The binder covers a largely helical surface of a Pseudoxanthomonas histidine kinase, where a hydrophobic patch lies beside several acidic side chains and a short loop.

The target, possibly one domain of the kinase: MSRPQDEELLLHELRNRINMIGFALHAYRRDQDPAHLDELHDAYEAAVDLLGRLDSHRRPAPKGGSAETPRPTGQA

The starting antibody Fv: VH: QVQLVQSGAEVKKPGASVKVSCKASGYLSEDSKIHWVRQAPGQRLEWMGWIMFYFGLPRYSQKFQDRVTITRDTSTTTAYMELSSLRSEDTAVYYCALSNSGDSGHGMPIWGQGTMVTVSS VL: DIVMTQSPDSLAVSLGERATINCKSSQSLFVPNMGKNYLAWYQQKPGQPPNLLIYWASTRASGVPDRFSGSGSGTDFTLTISSLQAEDVAVYYCHQSYGRTLTFGGGTKVEIK

A model of the two together, with the target as the first chain:
């Protein structure tokens, strides 16, 4: 029940981080104020964290005794 | 013109947490930041952090990062600052302030009225 | 963190005379691409929040009287009140927004002599 709702909240936050990256990049291209680079970096690190948390929500837990090596799924 | 209205005074015991609200009236631009700044009696102003309001990403002062959480609610146009593990030296007036320029050099032209937080046993 | 040092700690000035407040930063606040110093001055009266006076070291904020002026560049900055009025009795803070962490000076209390 809460798992799809938790994923939706993480996706919403991820979209906000991507939007912030875009905003900071455009602002930096305009004036090259280093404060925009700090904002961009902060948003990038947060987006990477959110992607890791989303990946944990989508990967099934390994069944006991499985010897299969998980393959990374492509980001789409 | 935007106004910032903060929640009322709080009295807390050591070890508790406090959450102060800051409601913005009027328009906030896409790049608006809500800052939190405190001032202990007779002491200088001390920046605690900000949140980029619509993006929802906070930045914290190193001094406070382990104890402060800054959040916001876009539906009520309200920012929050929560300080945990309170000590007597956290007794201060806590201000929110707004900056919303395209560069960080414009300062903070708009301030809330302040919220007194008293921590005593 | 960028350390902001104000001097003097307090200052008594006769009505109508000049008040001068100094602020020194531990590193340059000049942003070459913007051509600006990221230094601001705030006025704070008892029981009130701070009020922005000056930004970019020398630009007056909206509604601030002409008697307030800022000057300086790099690490050394000055706030001048050219003709002190009774309502100018306050504590004045410099503030930098160049660094990742924003910091204030220790304040300068201005009183009527």
């Amino acid at each position: 029940m809460s798992r799809p709702q938790d994923e939706e909240l993480l996706l919403h936050e991820l979209r906000n981080r991507i939007n912030m990256i875009g905003f900071a990049l455009h602002a930096y291209r305009r004036d090259q104020d280093p404060a925009h680079l700090d904002e961009l970096h902060d948003a990038y690190e947060a987006a990477v964290d959110l992607l890791g948390r989303l990946d944990s929500h989508r990967r099934p837990a390994p069944k006991g005794g499985s010897a299969e090596t998980p393959r990374p799924t492509g980001q789409a | 013109q935007v106004q910032l209205v903060q929640s009322g005074a709080e009295v807390k015991k050591p070890g508790a947490s406090v959450k102060v609200s800051c409601k913005a009236s009027g328009y906030l631009s896409e790049d608006s930041k809500i800052h939190w700044v405190r001032q202990a009696p007779g002491q200088r102003l001390e920046w605690m952090g900000w949140i980029m309001f619509y993006f929802g990403l906070p930045r914290y002062s190193q001094k406070f990062q382990d104890r402060v959480t800054i959040t916001r609610d876009t539906s009520t146009t309200t920012a929050y600052m929560e300080l945990s593990s309170l000590r007597s030296e956290d007794t201060a007036v806590y201000y929110c302030a707004l900056s919303n320029s395209g560069d960080s050099g414009h300062g903070m032209p708009i301030w809330g009225q302040g919220t007194m937080v008293t921590v005593s046993s | 963190d960028i350390v902001m040092t104000q001097s003097p700690d307090s200052l008594a000035v006769s009505l109508g005379e000049r008040a001068t407040i100094n602020c020194k930063s531990s590193q340059s606040l000049f942003v070459p691409n913007m051509g600006k110093n990221y230094l601001a001055w705030y006025q704070q009266k008892p029981g009130q929040p701070p009020n922005l006076l000056i930004y970019w070291a020398s630009t007056r904020a909206s509604g601030v009287p002409d008697r307030f002026s800022g000057s300086g560049s790099g690490t050394d900055f000055t706030l001048t009140i050219s003709s002190l009025q009774a309502e100018d009795v306050a504590v004045y803070y410099c503030h930098q927004s160049y660094g990742r962490t924003l910091t204030f000076g220790g304040g300068t209390k201005v009183e009527i002599k």

Numbering runs sequentially along each chain, and binder residues are marked VH or VL. No experiment stands behind the structures or binding outcomes here; all are computed predictions.

At the start, VH E30, D31, M52, F55 and L57 gather around target M20 and F23. VH K33 pairs with target E39, VH R59 and VL R100 pair with target D42, and CDR-L1 meets the target from D31 to P34. Each design modifies the working design, meaning the best so far.

## Design 1

What's the verdict on VL R100L?

Prediction: Unfavourable, with much weaker binding. This CDR-L3 arginine forms a salt bridge with target D42. Leucine has no charge to offer the carboxylate, which may explain why no reliable pose emerges.

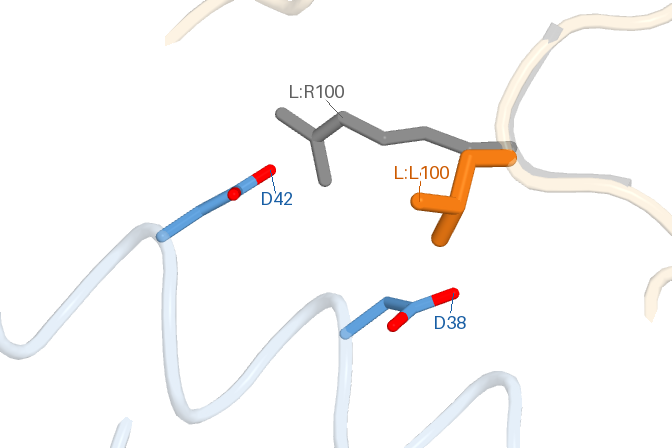
VL R100L overlaid near target D38 and D42, with the old side chain gray, the new one orange and target residues blue. In every panel, a dashed line is a polar contact in that particular model; the text counts only contacts that most of the models share.

## Design 2

Give a verdict on VH R59N: tighter, looser, or same binding?

Prediction: Far looser. VH R59 reaches target D42 from CDR-H2. Asparagine is shorter and neutral, and the model no longer places the antibody with confidence. Apparently one arginine at this aspartate is not enough.

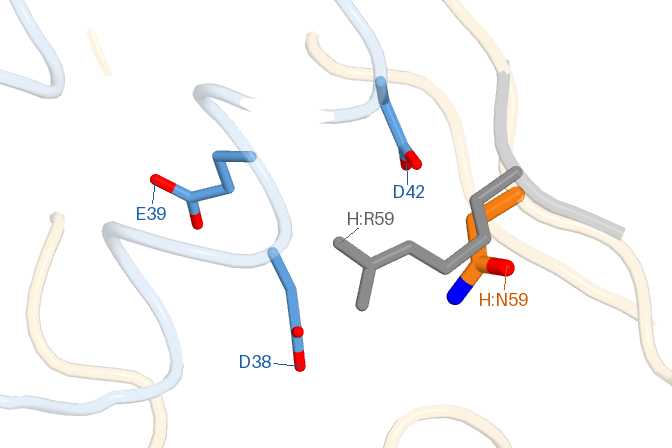
VH R59N overlaid near target D38, E39 and D42.

## Design 3

True or false: the variant with VH L57F, VL N33L and VL R100I binds less tightly than the working design?

Prediction: True, much less tightly. The substitutions enlarge a leucine nestled against target M20 and A43, remove an amide bonded to the target Q32 backbone, and take a charge from beside target D42. No dependable pose results, and the blame cannot be apportioned.

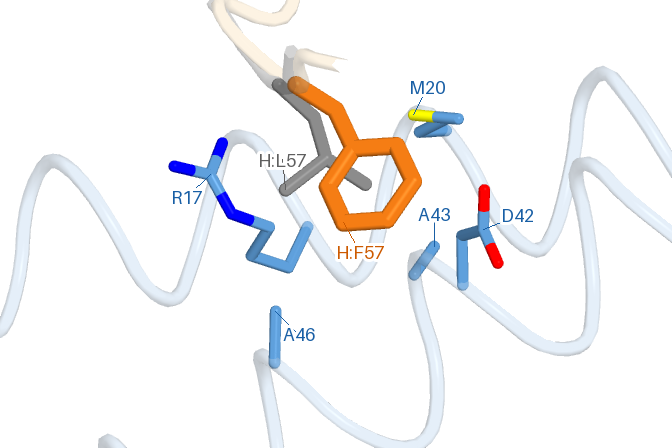
VH L57F overlaid near target R17, M20, D42, A43 and A46.

## Design 4

Is the interaction with the target likely to be reinforced by VH D31V?

Prediction: No, likely undermined. The CDR-H1 aspartate rests against target F23. Valine might seem a better neighbour for an aromatic ring, but the antibody adopts a different pose, with the valine against target V48.

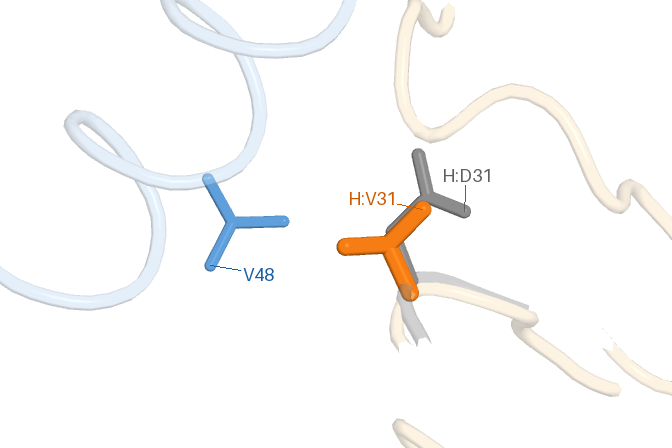
VH D31V with target V48.

## Design 5

Where does VH Y54T stand relative to the working design in binding the target?

Prediction: Ahead, so it is carried forward. The CDR-H2 tyrosine only grazes target N16, and threonine makes no lasting contact. Elsewhere, VH D103 comes close to the similarly negative target D33. These contacts do not explain the gain.

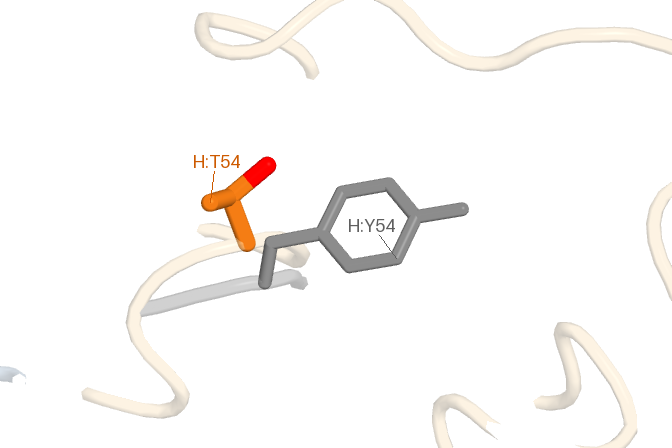
VH Y54T, with no target residue close enough to draw.

## Design 6

Does VL N33V confer improved recognition of the target?

Prediction: No, recognition worsens sharply. The CDR-L1 asparagine lies against target Q32 and hydrogen-bonds to its backbone. Valine's side chain cannot make that bond, a plausible reason why the pose becomes uncertain.

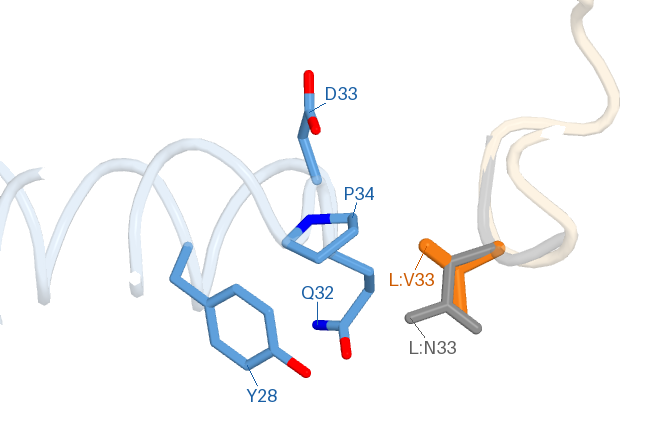
VL N33V overlaid near target Y28, Q32, D33 and P34.

## Design 7

What's the verdict on VH D31L, G56I and L57H together?

Prediction: Unfavourable, with far weaker binding. The antibody sits differently. VH position 31 leaves target F23 for L51 and D55, while VH position 57 trades target R17, M20, D42 and A43 for Y44. VH position 56 loses its faint contacts. No substitution can be singled out as the cause.

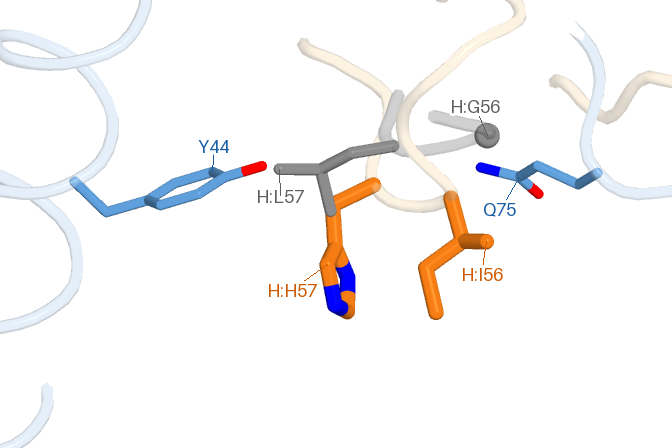
VH L57H and G56I with target Y44 and Q75.

## Design 8

Give a verdict on VL Y38W: tighter, looser, or same binding?

Prediction: Looser. Like tyrosine, tryptophan touches target D33 and hydrogen-bonds to it. Some contacts appear elsewhere, but VL N33 loses its bond to the target Q32 backbone. The larger ring may disturb the fit of CDR-L1.

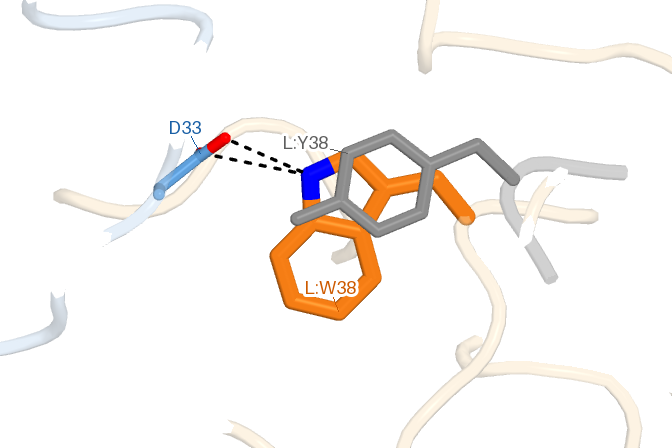
VL Y38W with target D33.

## Design 9

True or false: the VL M34R variant binds less tightly than the working design?

Prediction: False; it binds more tightly and is kept. The CDR-L1 methionine touches target D31 and D33, and arginine stays against D33, where its positive charge probably suits the acidic surroundings. VH S101 and S104 gain hydrogen bonds to target E39 and D33 respectively. VH D103 no longer crowds target D33, though VH G102 loses a backbone bond to target H36.

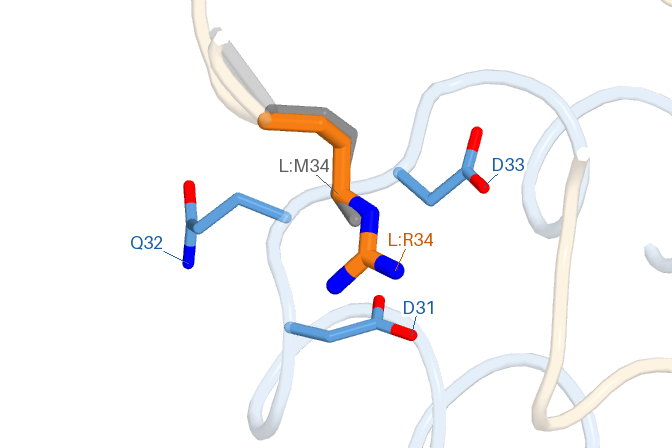
VL M34R with target D31, Q32 and D33.

## Design 10

Is the interaction likely to be reinforced by VH D31F?

Prediction: No, likely badly undermined. Phenylalanine could in principle stack on target F23, where the aspartate rests, yet no convincing pose is found. Taken with valine, this suggests that the position tolerates hydrophobic replacements poorly.

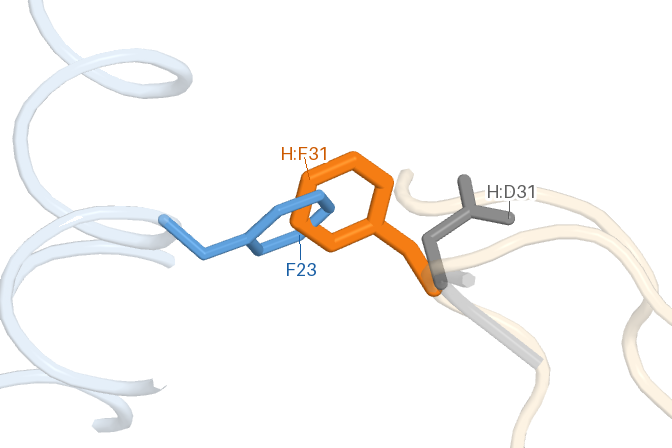
VH D31F overlaid near target F23.

## Design 11

Where does VH E30R stand relative to the working design in binding?

Prediction: About level, and it is not adopted. Glutamate and arginine both lean on target F23 from CDR-H1. The contact probably depends on their shared hydrocarbon stem more than on charge.

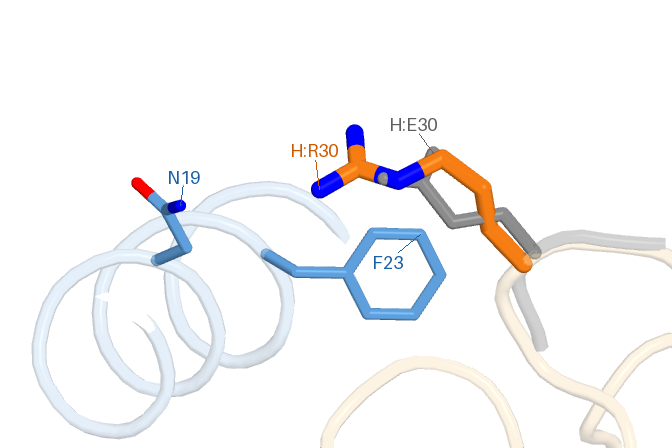
VH E30R with target N19 and F23.

## Design 12

Does VH F55K confer improved recognition of the target?

Prediction: No, recognition worsens greatly. The CDR-H2 phenylalanine lies across target N19, M20 and F23, with its backbone bonded to target R17. Lysine keeps the R17 and M20 contacts and adds a salt bridge to target E39, but the pose shifts and VH E30 and D31 leave target F23. New charge pairing apparently cannot repay the lost packing.

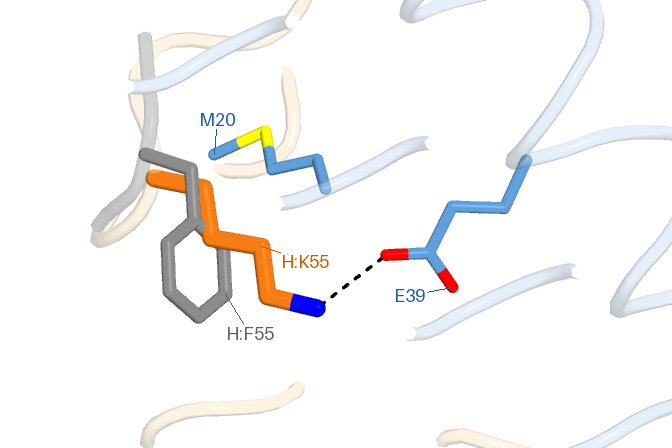
VH F55K with target M20 and E39.

## Design 13

What's the verdict on VH F55S?

Prediction: Unfavourable, with much weaker binding. No trustworthy pose remains. Serine is small and polar, so it presumably leaves bare the surface of target M20 and F23 that the ring covers.

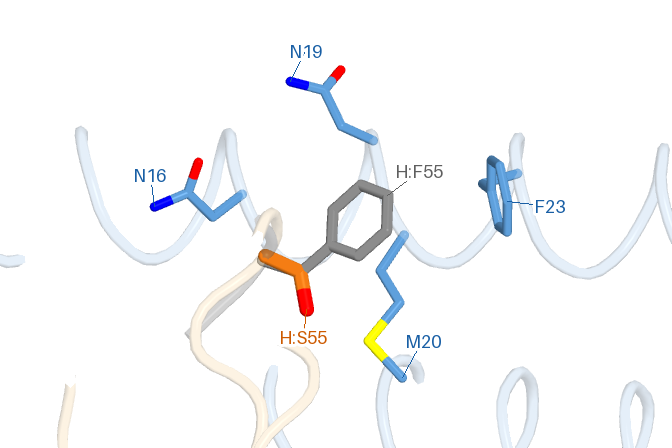
VH F55S overlaid near target N16, N19, M20 and F23.

## Design 14

Give a verdict on VL N33Y: tighter, looser, or same binding?

Prediction: Looser. Tyrosine only brushes target Q32, giving up asparagine's hydrogen bond to its backbone, and VH S101 loses its bond to target E39. As with valine, the compact amide seems to be what is missing.

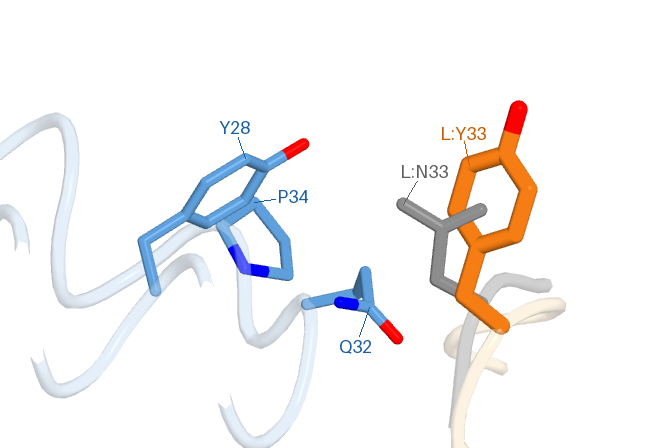
VL N33Y with target Y28, Q32 and P34.

## Design 15

True or false: the VH F55L variant binds less tightly than the working design?

Prediction: True, far less tightly. Leucine stays hydrophobic but yields no reliable pose. Alongside lysine and serine, it suggests that target N19, M20 and F23 call for the breadth and flatness of the ring.

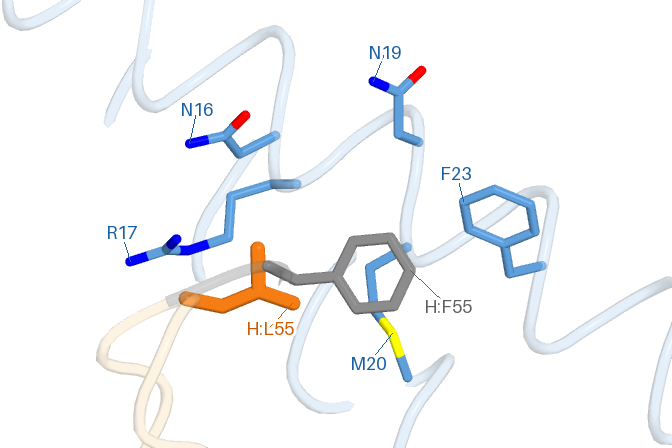
VH F55L with target N16, R17, N19, M20 and F23.

## Design 16

Is the interaction likely to be reinforced by VL Y38F?

Prediction: No, likely undermined. The ring still touches target D33, but the hydrogen bond goes with the hydroxyl. The pose shifts, and VH S101 releases target E39. Tyrosine seems to combine a donor, which phenylalanine lacks, with a better fit than tryptophan.

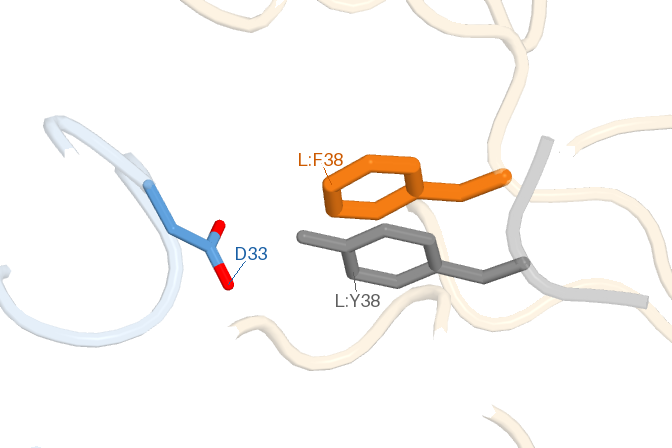
VL Y38F with target D33.

## Design 17

Where does the variant with VH N100G, VH S101T and VL P32S stand relative to the working design in binding?

Prediction: Ahead, and all three are kept. Of the old residues, only VH S101 holds the target, through a hydrogen bond to E39, and none of the new ones makes a steady contact. VH H106 replaces VH S104 in bonding to target D33. VL R34 gains a bond to the target D31 backbone and takes over from VL N33 in packing against target Q32. The loops may settle differently, but no single substitution can take the credit.

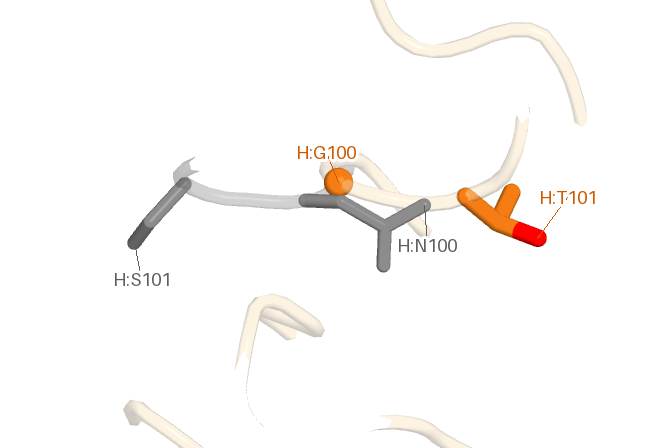
VH S101T and N100G, with no target residue close enough to draw.

## What the predictions favour

Design 17 is the best overall and is predicted to bind far better than the start. It carries VH Y54T, N100G and S101T with VL P32S and M34R.

Its sequence: VH: QVQLVQSGAEVKKPGASVKVSCKASGYLSEDSKIHWVRQAPGQRLEWMGWIMFTFGLPRYSQKFQDRVTITRDTSTTTAYMELSSLRSEDTAVYYCALSGTGDSGHGMPIWGQGTMVTVSS VL: DIVMTQSPDSLAVSLGERATINCKSSQSLFVSNRGKNYLAWYQQKPGQPPNLLIYWASTRASGVPDRFSGSGSGTDFTLTISSLQAEDVAVYYCHQSYGRTLTFGGGTKVEIK

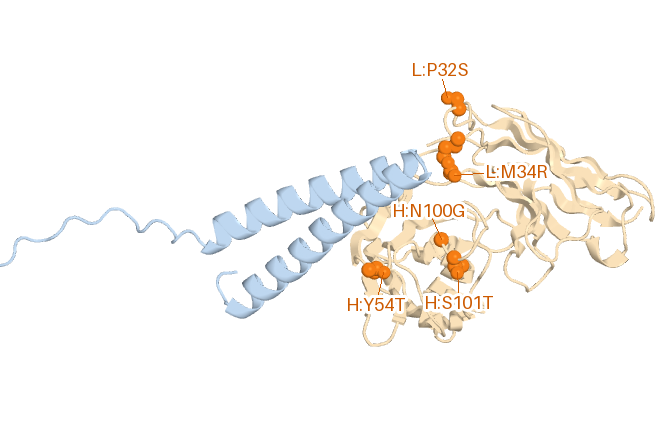
The final complex, with the target pale blue, the binder pale orange and side chains that differ from the start as orange spheres.

Over target M20 and F23, the predictions favour phenylalanine at VH 55, flanked by the hydrophobic VH M52 and L57, although VH L57 is only changed in combination. At the edge of this patch they prefer aspartate to valine or phenylalanine at VH 31, while VH 30 accepts glutamate or arginine.

For the acidic surface they favour positive partners: VH R59 and VL R100 at target D42, and VL R34 in a salt bridge with target D33. VH K33, never varied, pairs with target E39. The target loop is best met by well-fitted hydrogen-bond donors, VL N33 for the Q32 backbone and VL Y38 for D33.

The models argue against removing either arginine at target D42, replacing the VH F55 ring, or making those VL donors bulkier or nonpolar. The predicted gains come from adding positive charge beside the acidic loop and from changing residues that mostly have little direct contact with the target.